# Designing a minibinder against Treponema TraR

The target is the conjugal transfer protein TraR from Treponema sp., or possibly one domain of it: MKKDFIEKQKQKLIELKNELLATINGHNEQVSDIAGVSEPGDEADIASQRIEGTLMNELGEQSTRRLNMINAALDRIEQNQYGICLLCEKPIPESRLEVLPYAPLCVDCQARQERRDR

The starting binder is a 93-residue minibinder: SMAEMVEEVFEKLIEFADKYGFEKVRVVAEGFLNMVKLLDLTLDQMIFLVRVLIRGVKKEAKDKPEVKEEAEEMIRELEEVLRKLEEERAARQ

Predicted complex (target, then binder):
Amino acid sequence: MKKDFIEKQKQKLIELKNELLATINGHNEQVSDIAGVSEPGDEADIASQRIEGTLMNELGEQSTRRLNMINAALDRIEQNQYGICLLCEKPIPESRLEVLPYAPLCVDCQARQERRDR
Amino acid sequence: SMAEMVEEVFEKLIEFADKYGFEKVRVVAEGFLNMVKLLDLTLDQMIFLVRVLIRGVKKEAKDKPEVKEEAEEMIRELEEVLRKLEEERAARQ
Repeated sequence: MKKDFIEKQKQKLIELKNELLATINGHNEQVSDIAGVSEPGDEADIASQRIEGTLMNELGEQSTRRLNMINAALDRIEQNQYGICLLCEKPIPESRLEVLPYAPLCVDCQARQERRDR
Repeated sequence: SMAEMVEEVFEKLIEFADKYGFEKVRVVAEGFLNMVKLLDLTLDQMIFLVRVLIRGVKKEAKDKPEVKEEAEEMIRELEEVLRKLEEERAARQ
């Protein structure tokens, strides 16, 4: 894999990391402030608050998982292992890494994983 | 795509928030835009984000009566995107 491509991907991953950290860190207080405007005591409002709480928790979990994937990809760059599928150990095509810089799996292994997780 | 439509209205909201000093809305909208761009959000998740921003614009607008018309127009644009997301969710069921 070309040194120039890996350096390009490293910069993309750093940018994605910073954007995601800013999202996570900068929003906790202000998102809480504007998200929690439902009036107390209404049964419909309680059900809506529950659904919104679940969605907010899902977003937090997705953000954390994405941040972990980005950090893991940066670690693989540091260890000269970037672009190797974690399951089959075959190279991940550069075209896939262009779209998904933090991809841990090739397309085939990713598709297998998604079928199992269904 | 639904995600592209949401990105476009969030970018417009960020410009609005920056222009009129809706600082809480601006910070939240920037983070939500990043989530839409970086994560594969469901329709329910995108609907949630739009609803939060509508509430945020309404809340902050109470302290800015001089831009009431501009805020109402921005809210109408967000509500149109919300309507389209809800229609798409209903169509997929």

The site is mostly helical and spans two stretches of the target, Leu16 to Gly36 and Ser48 to Arg66. Hydrophobic residues such as Leu20, Val31, Ile34, Leu55 and Leu59 lie among charged ones, including Glu19, Asp33, Glu52, Glu58 and Arg66. The binder meets them with helix 2, helix 3 and the loop between.

All structures and binding outcomes here are computed, not measured. Each step makes one edit to the template, meaning the best binder so far.

1. Phe48, on binder helix 3, rests against the target's Glu52, Leu55, Met56 and Leu59. Does valine in place of Phe48 make a stronger binder? No, it is predicted to be weaker. Valine keeps the other contacts but misses Leu59. Binder Phe32 and Leu49 pick up target Met56, while binder Gln45 loses its hydrogen bond to target Glu58. The position probably needs more reach than valine offers.

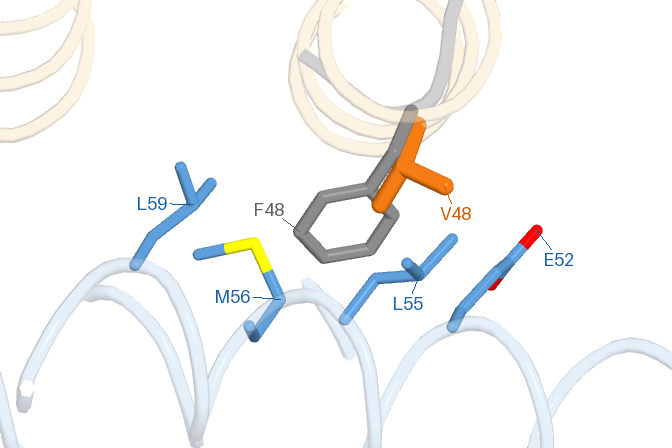
Valine in place of Phe48, with the old side chain in gray, the new one in orange, and target Glu52, Leu55, Met56 and Leu59 in blue. In every panel, a dashed line is a polar contact in that particular model; the discussion ignores those that don't recur across predictions.

2. One turn along, binder Val52 sits against target Ile34 and Ala35. Does tryptophan in place of Val52 gain or lose affinity? It loses a great deal of predicted affinity. The binder can no longer be placed reliably on the target, so there are no new contacts to read. The likely trouble is a bulky indole ring in a space that suits valine.

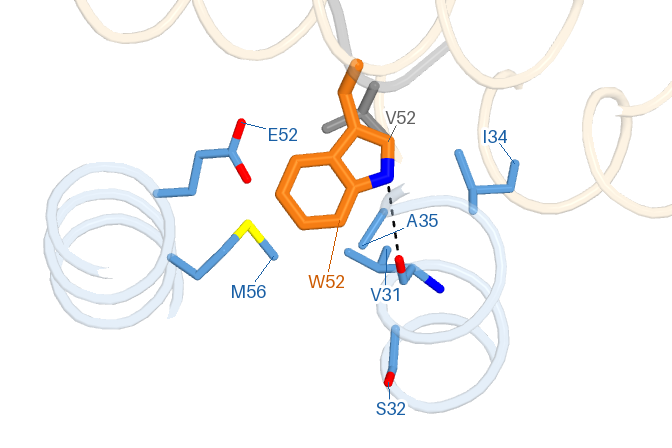
Tryptophan in place of Val52, with target Val31, Ile34, Ala35, Glu52 and Met56.

3. Leu38, on binder helix 2, touches target Leu16, Glu19 and Leu20, and its backbone hydrogen-bonds to target Arg66. Is the binder predicted to be better with tryptophan in place of Leu38? No, it is predicted to be worse. Tryptophan keeps Leu16 and the backbone bond, but trades the packing against Glu19 and Leu20 for a hydrogen bond to Glu19. That bond apparently cannot make up for leucine's fit.

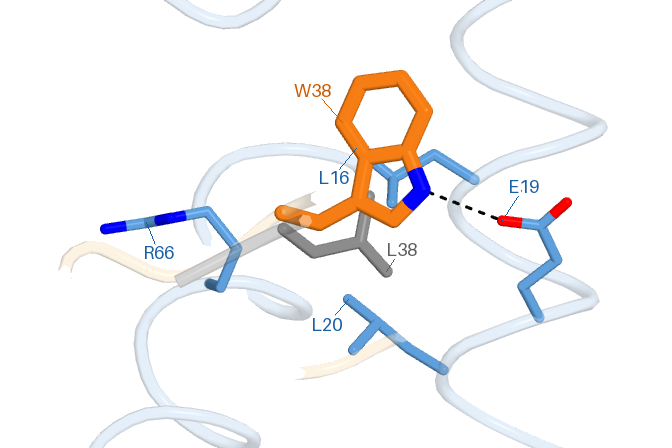
Tryptophan in place of Leu38, with target Leu16, Glu19, Leu20 and Arg66.

4. The template therefore still has Leu38 against target Leu16, Glu19 and Leu20. Does alanine in place of Leu38 bind more strongly? No, modelled binding is far weaker, and no dependable arrangement of the complex emerges. A methyl group presumably leaves this patch poorly covered. Together with step 3, this suggests a preference for a medium-sized hydrophobic side chain.

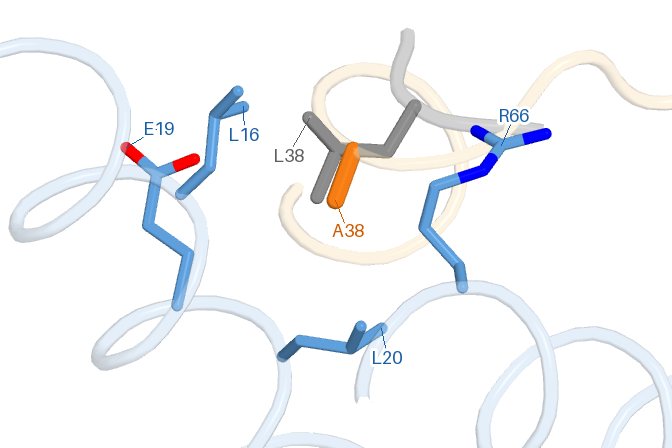
Alanine in place of Leu38, with target Leu16, Glu19, Leu20 and Arg66.

5. Leu49, on binder helix 3, only grazes target Leu59. Does affinity rise or fall with isoleucine in place of Leu49? Predicted affinity rises, and this design becomes the template. Isoleucine itself still only grazes Leu59, but binder Leu41, Val52 and Arg55 gain packing against target Leu59, Val31 and Ala35, respectively. Binder Lys59 loses its salt bridge to target Asp33. The benefit looks indirect: branching closer to the backbone may adjust how the binder's helices sit.

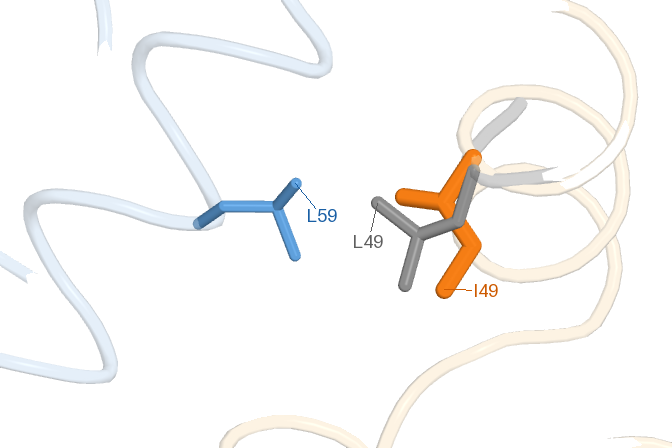
Isoleucine in place of Leu49, with target Leu59.

6. Gly31, on binder helix 2, makes only faint contact with target Thr23. Does leucine in place of Gly31 give a better binder? No, the prediction is worse. Leucine packs against target Thr23 and His27, and binder Leu38 gains target Glu19. However, binder Phe32, Leu38 and Val52 lose target His27, Leu16 and Val31, respectively. The added bulk may make its contacts at its neighbors' expense.

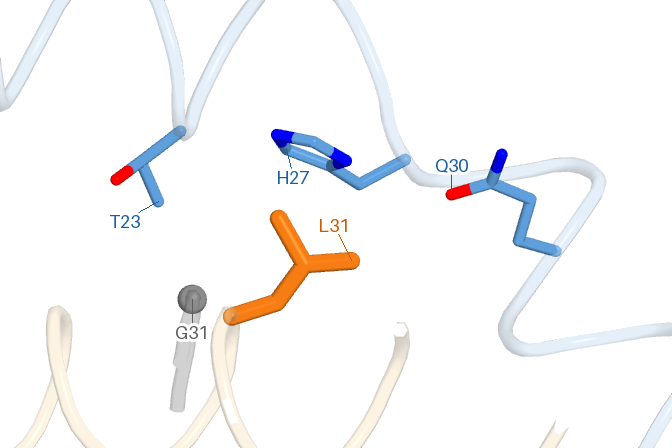
Leucine in place of Gly31, with target Thr23, His27 and Gln30.

7. Next door, binder Phe32 lies against target His27 and Val31. Is binding stronger with leucine in place of Phe32? No, it is expected to be weaker. Leucine holds His27 but lets go of Val31. Binder Lys24 also stops packing against target Asp33 and Ile34, and binder Leu38 loses target Leu16. The broad aromatic ring probably spans this surface better.

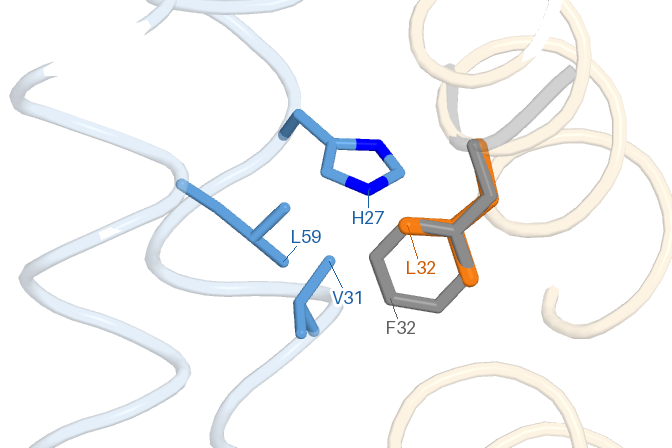
Leucine in place of Phe32, with target His27, Val31 and Leu59.

8. In the binder's loop, Leu41 leans on target Leu59. Does isoleucine in place of Leu41 gain or lose affinity? Neither: computed affinity is about the same, and the template keeps leucine. Isoleucine also reaches Leu59. Binder Val27 gains target Gln30, while binder Val52 and Arg55 lose their packing against target Val31 and Ala35. Either isomer seems able to supply the hydrophobic contact here.

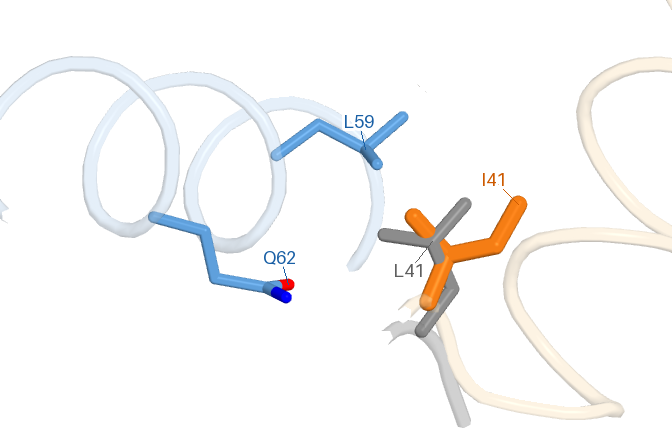
Isoleucine in place of Leu41, with target Leu59 and Gln62.

9. Asn34, on binder helix 2, lightly brushes target Glu19 and Thr23. Is aspartate in place of Asn34 predicted to improve the binder? No, it is predicted to be far worse. Aspartate hydrogen-bonds to Thr23, but it also presses a negative charge against Glu19. Since the side chain's shape hardly changes, repulsion between the carboxylates is the likely cause.

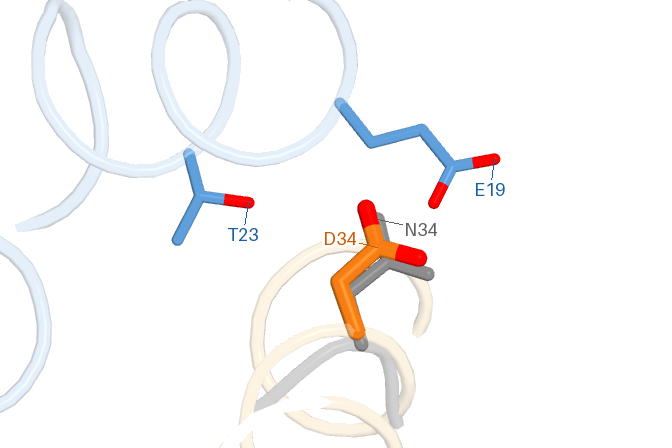
Aspartate in place of Asn34, with target Glu19 and Thr23.

10. Arg55, on binder helix 3, touches target Ala35 and forms a salt bridge with target Glu52. Does tyrosine in place of Arg55 strengthen binding? No, predicted binding is much weaker. Tyrosine contacts target Ile34 and Ala35 and hydrogen-bonds to the backbone of Gly36, but the salt bridge is gone. Binder Leu41 and Val52 lose target Leu59 and Val31, and binder Gln45 loses its hydrogen bond to target Glu58. The charge pair probably matters more than anything the ring adds.

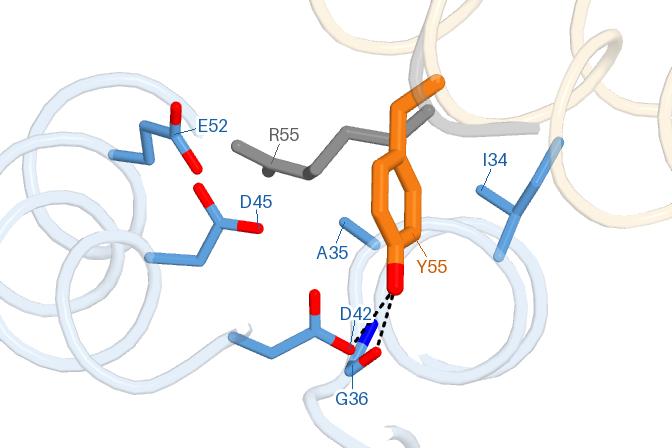
Tyrosine in place of Arg55, with target Ile34, Ala35, Gly36, Asp42, Asp45 and Glu52.

11. Leu53, on the same binder helix, scarcely reaches target Ile34. Does tyrosine in place of Leu53 raise or lower affinity? It lowers modelled affinity sharply and leaves the binder's placement uncertain. Such a slight contact does not explain so large a loss. One possibility is that the larger, more polar tyrosine disturbs the binder's own packing.

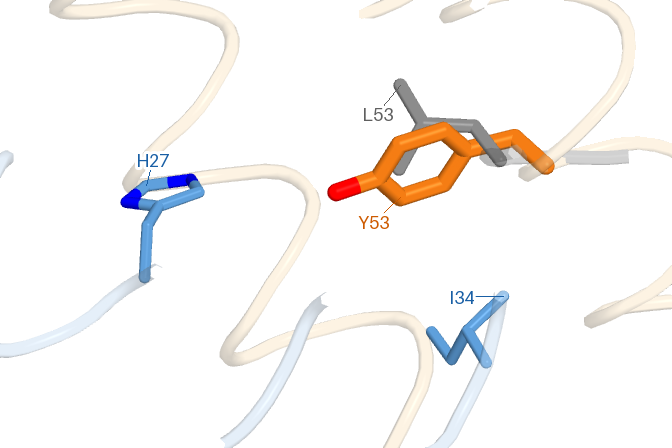
Tyrosine in place of Leu53, with target His27 and Ile34.

12. Asp44, early in binder helix 3, has just a glancing contact with target Leu55. Is the binder better with serine in place of Asp44? No, it is predicted to be comparable, so aspartate stays. Serine makes the same marginal contact. Binder Val27 gains target Gln30, while binder Leu38, Val52 and Arg55 each shed some packing. The negative charge here appears to contribute little.

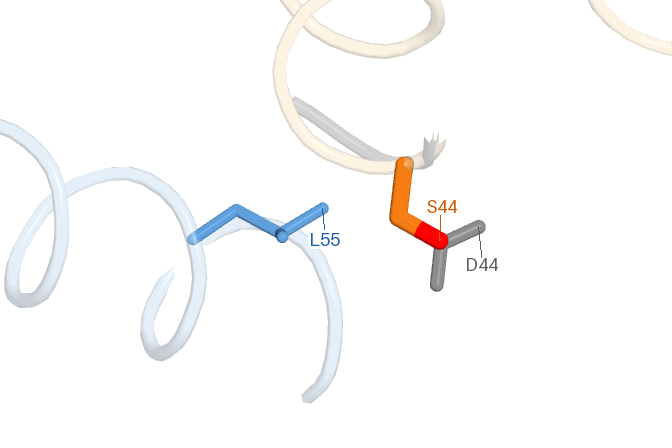
Serine in place of Asp44, with target Leu55.

13. Leu39, in the binder's loop, nestles against target Gln62, Ser63 and Arg66. Does phenylalanine in place of Leu39 gain or lose affinity? It is predicted to lose heavily, and no trustworthy bound structure results. Both side chains are hydrophobic, so shape is the likelier problem: a rigid ring may not fit where leucine does.

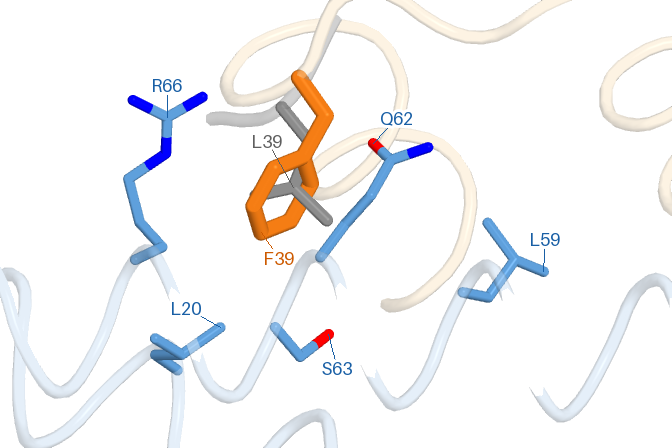
Phenylalanine in place of Leu39, with target Leu20, Leu59, Gln62, Ser63 and Arg66.

14. Binder Phe48 still covers target Glu52, Leu55, Met56 and Leu59. Does affinity go up or down with arginine in place of Phe48? Computed affinity goes up, and Arg48 joins Ile49 in the template. Arginine keeps the packing against Leu55, hydrogen-bonds to target Thr54 and forms a salt bridge with target Glu58. Binder Phe32 now reaches target Met56 and Leu59, and binder Val27 gains target Gln30. Binder Leu41 and Gln45 give up Leu59, and binder Leu38 loses target Leu16. Arginine plausibly offers the reach that valine lacks, plus a charge suited to this acidic surface.

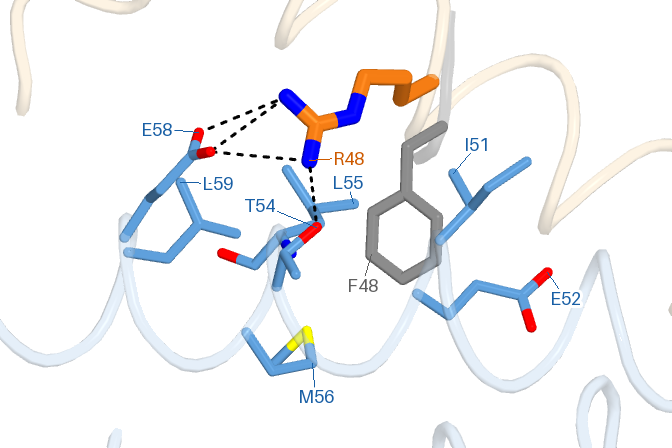
Arginine in place of Phe48, with target Ile51, Glu52, Thr54, Leu55, Met56, Glu58 and Leu59.

15. Met35, on binder helix 2, contacts target Thr23, His27 and Leu59. Does phenylalanine in place of Met35 make a stronger binder? No, it is expected to bind about as well, and the template keeps methionine. The ring touches the same residues, while binder Leu39 loses target Ser63. This spot seems to accept either large hydrophobic side chain.

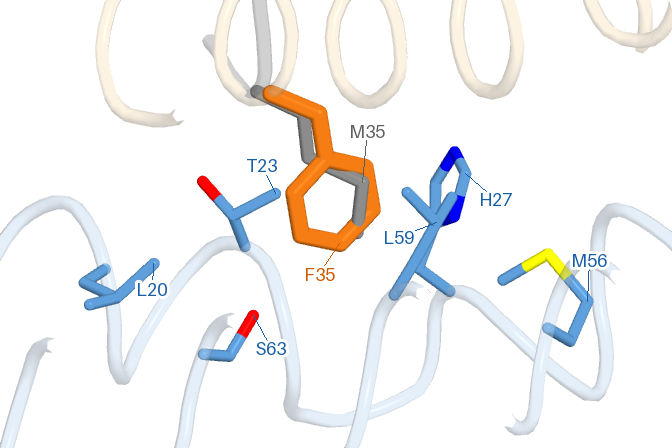
Phenylalanine in place of Met35, with target Leu20, Thr23, His27, Met56, Leu59 and Ser63.

16. Val57, on binder helix 3, has no consistent contact with the target. Is binding stronger with leucine in place of Val57? Yes, it is predicted to be stronger, and the edit enters the template. Leucine makes no lasting target contact either, and binder Val28 loses a backbone hydrogen bond to target His27, so the contacts do not explain the gain. Leucine favors helices more than valine does and may stabilize the binder itself.

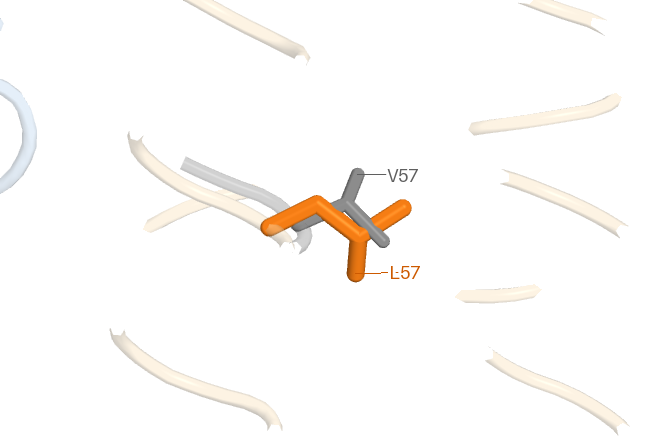
Leucine in place of Val57, with no target residue near enough to show.

The best design overall carries isoleucine in place of Leu49, arginine in place of Phe48 and leucine in place of Val57. It is predicted to bind far better than the starting design, and its interface is modelled with confidence.

Its sequence is: SMAEMVEEVFEKLIEFADKYGFEKVRVVAEGFLNMVKLLDLTLDQMIRIVRVLIRGLKKEAKDKPEVKEEAEEMIRELEEVLRKLEEERAARQ

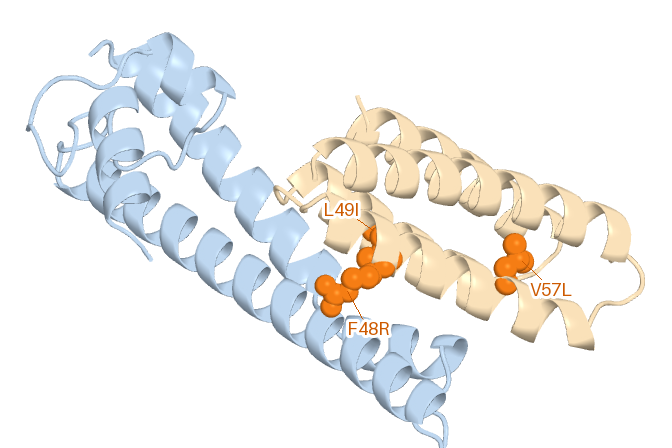
The final complex, with the target in pale blue, the binder in pale orange and the side chains that differ from the start as orange spheres.

So what does this target want from a binder? The predictions favor a closely fitted hydrophobic center. Binder Val28, Phe32 and Met35 together cover target Thr23, His27, Val31, Ile34, Met56 and Leu59, with an aromatic ring preferred at position 32 and either methionine or phenylalanine at 35. Leucine suits binder positions 38 and 39, near target Leu20 and Arg66, and either leucine or isoleucine serves at 41. Binder Ile49 and Leu57 are favored too, probably for indirect reasons.

Around that center, the predictions favor complementary charges. Long, positive side chains at binder positions 48 and 55 pair with target Glu58 and Glu52. The final model also pairs binder Lys24 with target Asp33 and binder Asp40 with target Arg66, and binder Gln45 hydrogen-bonds to target Glu58 and Gln62, though no step tests those binder positions.

The edits to avoid, as modelled, are a negative charge at binder position 34 beside target Glu19, tyrosine in place of the salt-bridging Arg55, short side chains at 38 or 48, and extra bulk at 31, 38, 39, 52 or 53.